# Fitting a two-helix minibinder to a DUF3189 family protein

This site asks a binder to cover an oily surface while accommodating the charged and polar groups around it. The target, a DUF3189 family protein from a Clostridiales bacterium, presents nonpolar side chains from a helix and neighbouring strands, bordered by arginines and histidines. Every structure and effect described here comes from computational modelling, with nothing measured.

Target sequence: MRIIYYSHWGTYAAYTMAALHTGLYPEDRLPPDDWIWAQHELCLRYGEQTGNLIYTGMDEQFTEIYTLGCRRHGEMIVRAIQHISDIFEVHETVHMISAESLDGMLPVLLQKLNSRDNSFTKMLFKDWFYRSYPKCQHAFQNGKLCNPEGNQGFS

Starting binder, 65 residues: MSREERRRARNERLQPIFFSLVVFIFERAPEPPSEEDLRKIAEAFEVEDGKFVAAEEEADRRREQ

Computed backbone of the complex, before any changes:
């Protein structure tokens, strides 16, 4: 099975969720600043580009975890993938999970400002990350509670 | 910007997303997609894109009333 966390950009919260899922980020505390800056660098590199699948790793069940930027078309893309999966009978290939609600409004603005990599945009990104990370932790933990197989893997 | 220009700009942004997903889905297939497979995929995309466009146009009409 493969999972794609999707959002407007496929970075920001979608990457944070993928990193939590694969164990790249700690479930119980903030990651170190170097890891936060690495995510900022990834956001700068992709800019306003979308459509690149970002491989993050595997979970304990060897599920491959990716992110994808869909801009505002995420729901349409989910329907299209389901439609294609129905035609070719490959339903267990890809599972899409929305991280759009975890971004908030700031990532849209930040990405437009990121052509100017400076102290101001770095501070805004870190501030966004500190506010977003607890929300992503909660969403990830709630997802594990609603998935009994995931809970069995962590007992 | 005209309606046609907005549609063209939109299609240019969507095309890389769908191309990447098609490649990703068929990466593990025993054979590459046939010409008929690609046509079916394009039709599925057009169906779902048409629903999205219609919903946006309906929302626009309601705001103008």
């Amino acid at each position: 099975m493969r999972i794609i966390y999707y959002s407007h950009w496929g970075t920001y919260a979608a990457y944070t969720m993928a990193a939590l899922h694969t164990g790249l980020y700690p479930e119980d505390r903030l990651p170190p600043d170097d890891w936060i800056w690495a995510q900022h660098e990834l956001c700068l590199r992709y800019g306003e580009q979308t459509g690149n699948l970002i491989y993050t790793g595997m979970d304990e069940q060897f599920t491959e975890i990716y992110t994808l930027g869909c801009r505002r078309h995420g729901e349409m893309i989910v329907r299209a993938i389901q439609h294609i999966s129905d035609i070719f009978e490959v339903h267990e290939t890809v599972h899409m999970i929305s991280a759009e609600s975890l971004d908030g409004m700031l990532p849209v603005l930040l990405q437009k400002l990121n052509s100017r990599d400076n102290s101001f945009t770095k501070m805004l990104f870190k501030d966004w990350f500190y506010r977003s990370y607890p929300k992503c932790q909660h969403a990830f933990q709630n997802g594990k509670l609603c998935n009994p197989e995931g809970n069995q893997g962590f007992s | 910007m005209s309606r046609e220009e907005r549609r063209r700009a939109r299609n240019e942004r969507l095309q890389p997303i769908f191309f990447s997903l098609v490649v990703f889905i068929f990466e593990r297939a025993p054979e590459p997609p046939s010409e008929e497979d690609l046509r079916k995929i394009a039709e599925a995309f057009e169906v779902e894109d048409g629903k999205f466009v219609a919903a946006e146009e309906e929302a626009d009409r309601r705001r103008e009333q």

Helix 1 of the binder initially runs from the target's His73 to its strands, while helix 2 follows the target's helix from Met76 to Phe88. Each variant is built on the best design so far, called the current lead, and compared with it. Substitutions are always in the binder, and the residues they contact are the target's.

## Helix 1 and the target's strands

P30M replaces a proline at the end of helix 1 that has no persistent contact with the target. Predicted binding rises, and this variant becomes the lead. Met30 finds no lasting partner either, but the binder's Phe18 now meets target Ile81 and Ile84, and its Ile17 trades Cys70 for Leu68. Hydrogen bonds from Ser20 and Phe24 disappear. The benefit is probably indirect, with proline's removal letting the helix settle differently.

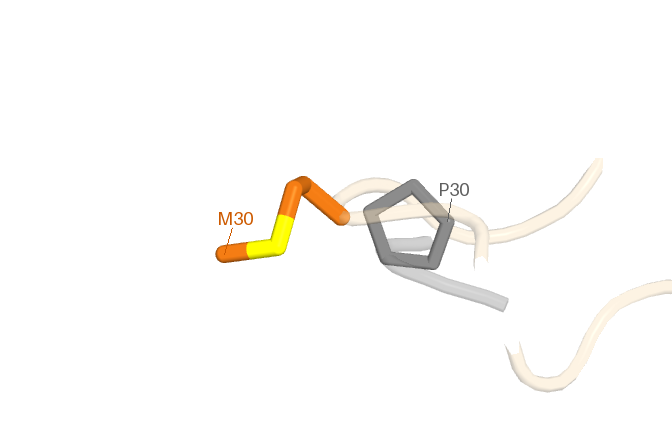
P30M, with no target residue near enough to draw; close-ups show the old side chain in gray, the new in orange and target residues in blue. These views use one predicted model apiece and draw its polar contacts as dashes; only those that persist from model to model count as bonds in the text.

The next variant combines L14N, L21A and D49F. Leu14 rests against target His73 and Met76, Leu21 against Leu53, Ile81 and Met96, and Asp49 only grazes Met76. Owing to these substitutions, the modelled complex weakens greatly, and the binder cannot be placed reliably. Alanine may leave a cavity where Leu21 sat, although its effect is not isolated.

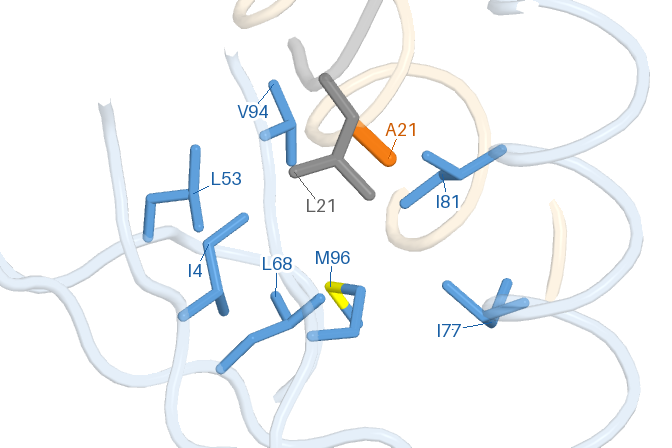
L21A beside target Leu53, Ile81 and Met96.

F18L and F24E now accompany D49F. Phe18 covers target Ala80, Ile81 and Ile84, while Phe24 lies among Arg2, Ile4, Leu53, Tyr66 and Val94. The trio leaves a much weaker binder in the prediction, with no dependable geometry. Removing both rings may cost more nonpolar contact than this arrangement can spare.

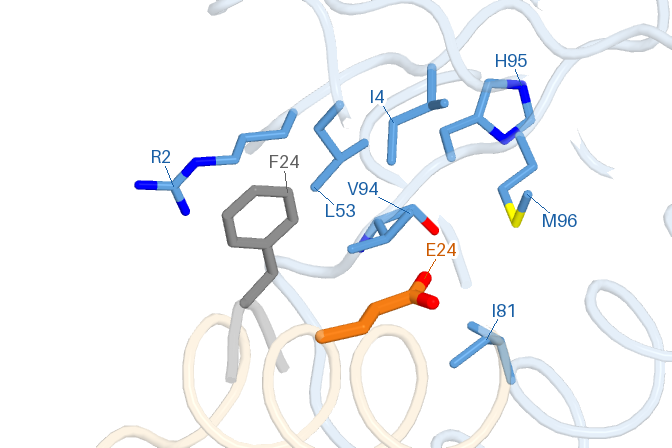
F24E near target Arg2, Ile4, Leu53 and Val94, with the variant superimposed on the earlier design's pose.

Another combination is L14N, F24E and D49F, which alters the contacts with target His73, Met76 and the strands while retaining Phe18. Relative to the current lead, predicted affinity decreases sharply, and the placement is again uncertain. F24E and D49F are shared with the preceding variant, but these results cannot separate them.

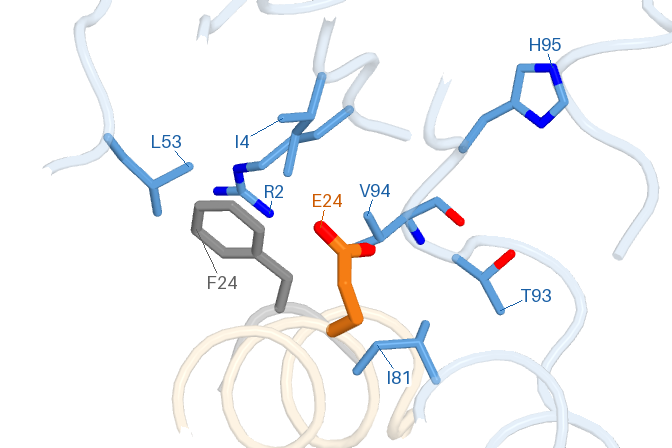
F24E among target Arg2, Ile4, Leu53 and Val94, with the variant overlaid on the earlier design's pose.

## The target's helix and its flanks

D37F, E48F and F52L all lie in helix 2. Asp37 touches target Phe88, and Phe52 lies against Arg72, His73 and Met76. Glu48 contacts Met76 and Ala80, forms a salt bridge and a backbone hydrogen bond with Arg79, and hydrogen-bonds to His83. For predicted binding, the set is strongly detrimental, and no trustworthy complex emerges. Phenylalanine cannot supply Glu48's polar side-chain interactions, which is one plausible cause.

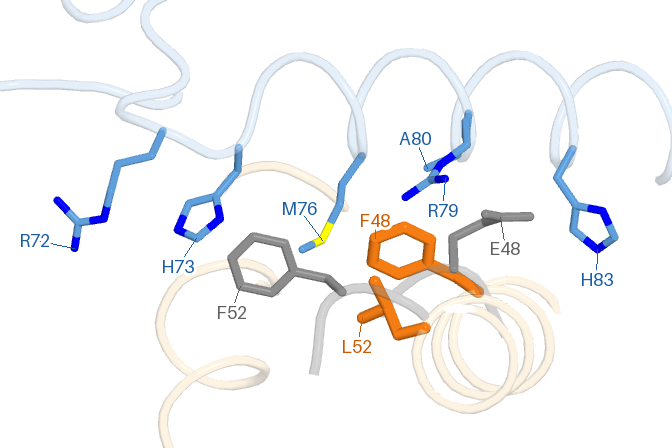
E48F and F52L with target Arg72, His73, Met76, Arg79 and His83.

F24E alone replaces the ring lying among target Arg2, Ile4, Leu53, Tyr66 and Val94. Binding drops steeply, according to the model. Glu24 makes a salt bridge and a backbone hydrogen bond with Arg2 but abandons the other partners, and the binder's Ile25 leaves target Ile84. In this lead, pairing charges apparently does not repay the lost nonpolar contact.

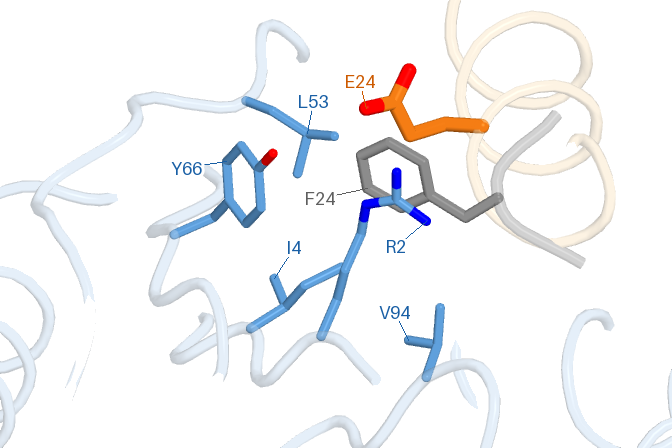
F24E with target Arg2, Ile4, Leu53, Tyr66 and Val94.

E12A, L14N and F18L come next. Glu12 has no regular partner, Leu14 touches target His73 and Met76, and Phe18 covers Ala80, Ile81 and Ile84. With these substitutions the computed complex strengthens greatly, and all three are carried forward. Asn14 and Leu18 keep their predecessors' partners, Ala12 makes no steady contact, and the binder's Val22 gains target Ile84. A smaller residue at 18 might let the helix nestle closer, but the contacts scarcely explain so large a gain, and no single substitution can take the credit.

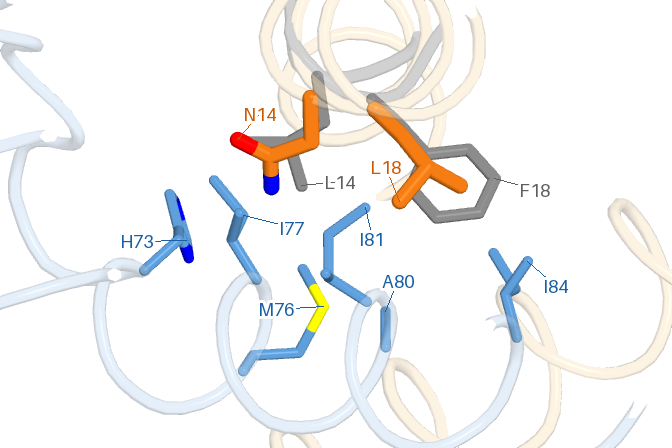
F18L and L14N along target His73, Met76, Ala80, Ile81 and Ile84.

R10Y, A44P and V47Q change Arg10, which touches target His73, Ala44, which touches His83 and Ile84, and Val47, also beside His83. They leave a far weaker predicted binder whose position is unresolved. Proline is a reasonable suspect because, within a helix, it removes a backbone hydrogen bond and tends to cause a kink.

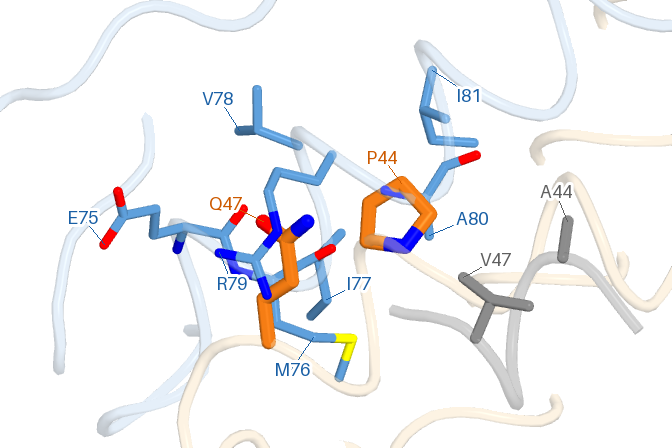
A44P and V47Q near target Met76, Arg79 and Ala80, with the variant superimposed on the earlier design's pose.

## The strand surface and the region around Met76

F24E, E31G and D49F are applied to the current lead. Here Phe24 contacts target Arg2, Leu53, Tyr66 and Val94, the loop residue Glu31 has no stable partner, and Asp49 brushes Met76. Predicted affinity increases, making this the new lead.

The binder shifts on the target. Glu24 touches only Leu53, Gly31 has no steady contact, and Phe49 settles against Met76. The binder's Leu18 now meets target His73 and Met76, and its Arg13 moves away from the similarly charged Arg71. A more flexible loop and extra nonpolar contact at Met76 may favor an arrangement that no longer needs a ring at 24. Since F24E was costly alone in an earlier lead, its effect seems to depend on its surroundings.

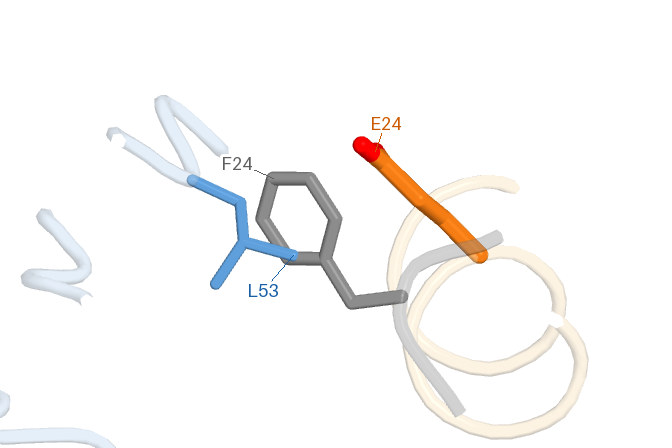
F24E beside target Leu53, with the old binder superimposed on the new pose.

N14L, E48L and E56L each introduce leucine. Asn14 skims target His73, Glu48 engages Arg79, Ala80 and His83, and Glu56 forms a salt bridge with Arg72. The combination is highly detrimental to modelled binding and gives no credible placement. Removing both carboxylates probably deprives the target's arginines of their counter-charges.

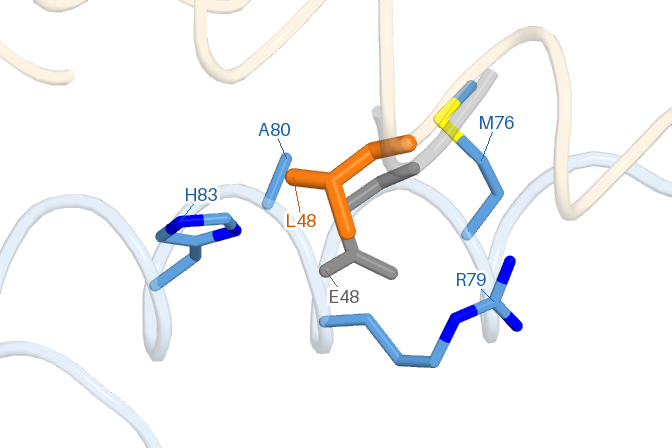
E48L near target Met76, Arg79, Ala80 and His83, with the variant overlaid on the earlier design's pose.

E24D, K40W and E48I alter Glu24 beside target Leu53, Lys40 against Ile87 and Phe88, and Glu48 at Arg79 and His83. Computed binding drops heavily, and the model cannot settle on a complex. Every nonpolar replacement of Glu48 has accompanied a large loss, suggesting that its polar interactions matter, though it is never changed alone.

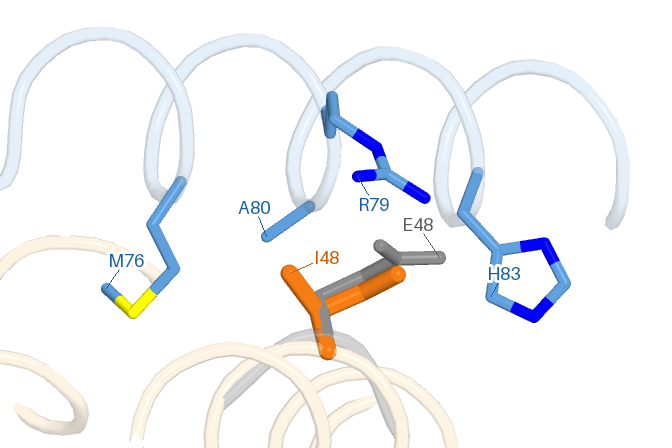
E48I with target Met76, Arg79, Ala80 and His83.

N11W, L21M and A29D involve Asn11, marginally in contact with target Arg72, Leu21, against Gly51 and Leu68, and Ala29, at the fringe of Arg2, Thr93, Val94 and Phe154. The predicted complex stays about as strong as before, and the lead is unchanged. Trp11 reaches His73, Met21 adds Leu53 and Ile77, and Asp29 forms a salt bridge with Arg2 and a hydrogen bond to Thr93. Meanwhile, the binder's Leu18 loses Met76 and its Glu24 loses Leu53, so gains and losses may cancel.

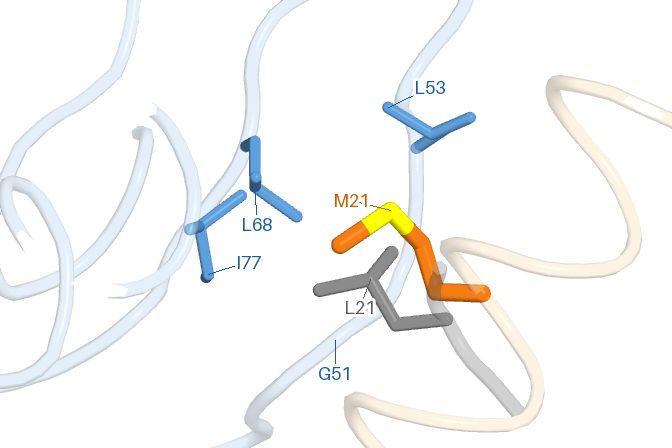
L21M among target Gly51, Leu53, Leu68 and Ile77.

## Along the target's helix, from Arg72 to Phe88

K51L replaces a lysine that makes only glancing contact with target Arg79. It leaves an equally good binder in the model and is not retained. Leu51 is just as peripheral, which probably explains why removing a positive charge near the arginine matters little.

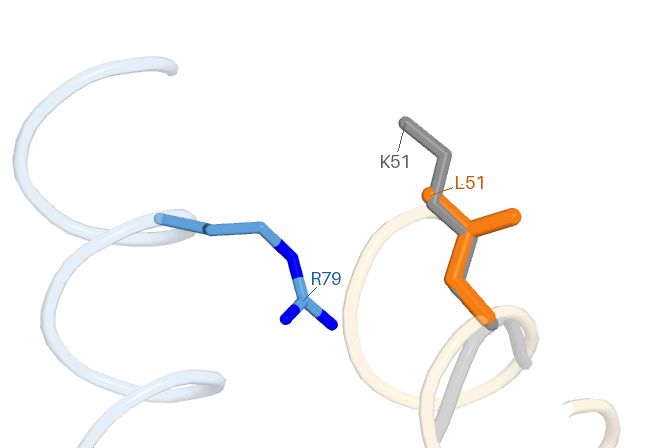
K51L beside target Arg79.

L18F restores a ring where leucine touches target His73 and Met76. Compared with the current lead, predicted affinity is maintained, and Leu18 stays. Phe18 additionally reaches Thr50, Cys70 and Ile77, while the binder's Phe52 loses Arg72. In this pose either nonpolar residue seems adequate, and broader contact brings no clear reward.

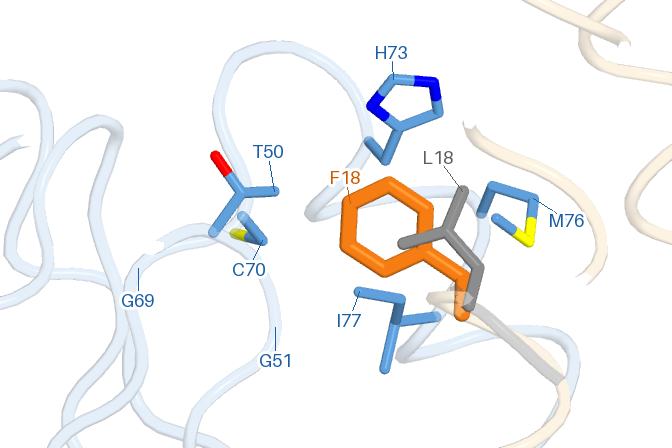
L18F with target Thr50, Cys70, His73, Met76 and Ile77.

I41V shortens a side chain nestled against target Ile84 and Phe88. For predicted binding it is neutral, so the lead keeps isoleucine. Val41 retains both partners, suggesting that a smaller branched residue covers this patch well enough.

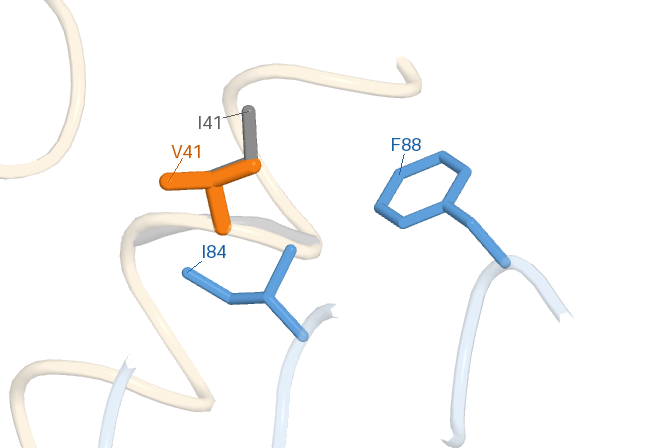
I41V against target Ile84 and Phe88.

D37S changes the aspartate beside target Phe88. Binding holds steady in the model, and the substitution is not adopted. Ser37 still touches the ring, so this contact apparently needs no negative charge.

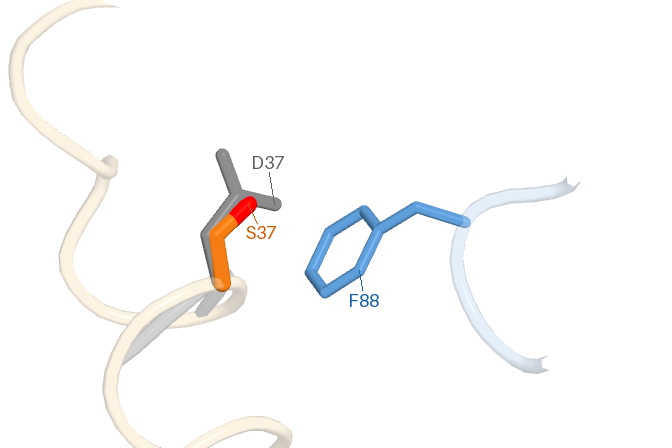
D37S next to target Phe88.

F52P replaces the ring spanning target Arg72, His73 and Met76. Owing to this substitution, the predicted complex weakens severely. Pro52 keeps no lasting contact, the binder's Leu18 and Phe45 lose Met76, and Glu48 loses its backbone hydrogen bond with Arg79. Some contacts form with target Ile77 and Ile84, but the missing ring and a distorted helix probably outweigh them.

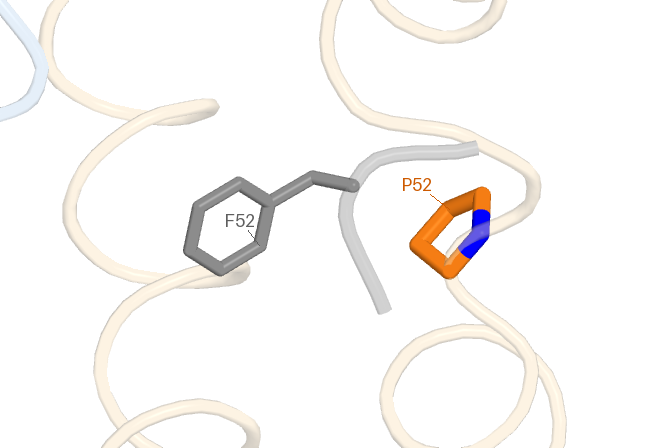
F52P, with the old binder superimposed on the new pose and no target residue near enough to draw.

L21M, A44T and K51W change Leu21 at target Gly51 and Leu68, Ala44 at His83, and Lys51 at the edge of Arg79. Together they leave a weaker predicted binder. Met21 trades Leu68 for Cys70 and Ile77, Thr44 adds Ile84 and Ile87, and Trp51 finds no steady partner. The binder's Lys40 loses Ile87, Val47 loses His83, and Glu48 loses its backbone hydrogen bond with Arg79. Threonine's extra bulk may nudge helix 2 away, though the cause is not isolated.

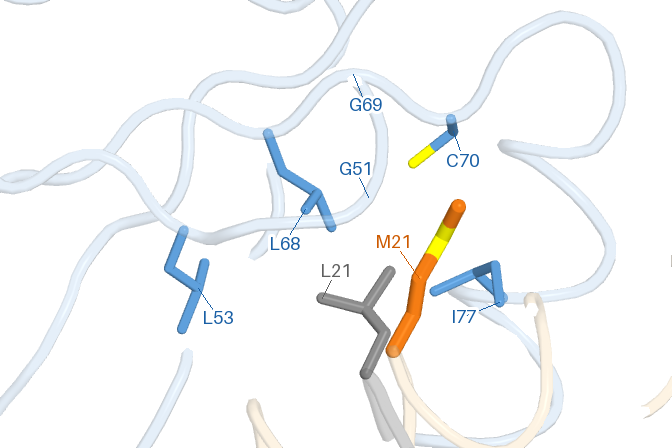
L21M near target Gly51, Leu68, Cys70 and Ile77.

## What the predictions favor at this interface

The best design carries E12A, L14N, F18L, F24E, P30M, E31G and D49F. Its predicted binding is far better than the starting design's, and its interface is modelled with confidence.

Final sequence: MSREERRRARNARNQPILFSLVVEIFERAMGPPSEEDLRKIAEAFEVEFGKFVAAEEEADRRREQ

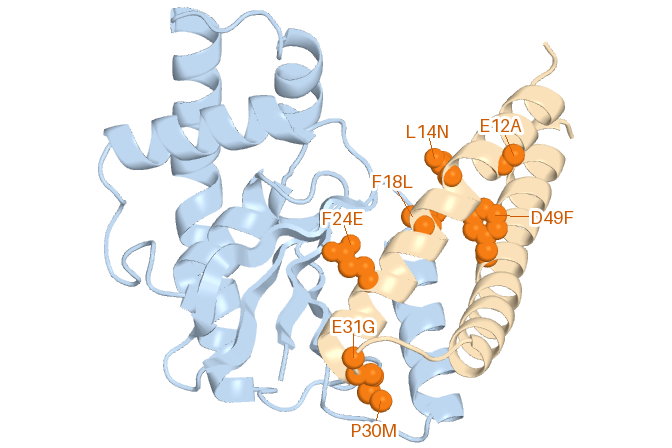
The whole final complex, with the target in pale blue, the binder in pale orange and side chains that differ from the start as orange spheres.

The predictions favor nonpolar coverage of the target's helix. Binder Leu18, Phe45, Phe49 and Phe52 surround target Met76, while Phe26 and Ile41 cover Ile84 and Phe88. Phenylalanine also serves at 18, and valine at 41. Toward the strands, Leu21 meets target Gly51 and Leu68, Ile25 meets Ile4 and Val94, and Arg28 meets Leu53 and Tyr66. That coverage may be why Glu24 is tolerated in the shifted pose, despite the earlier need for a ring there.

At the polar border, the models favor keeping Glu48 opposite target Arg79 and His83 and, less certainly, Glu56 opposite Arg72. Position 37 accepts serine and position 51 leucine, without predicted gain. The clearest thing to avoid is proline in place of Phe52. Evidence from combined substitutions also argues against proline or added bulk at 44, alanine at 21 and nonpolar residues at 48.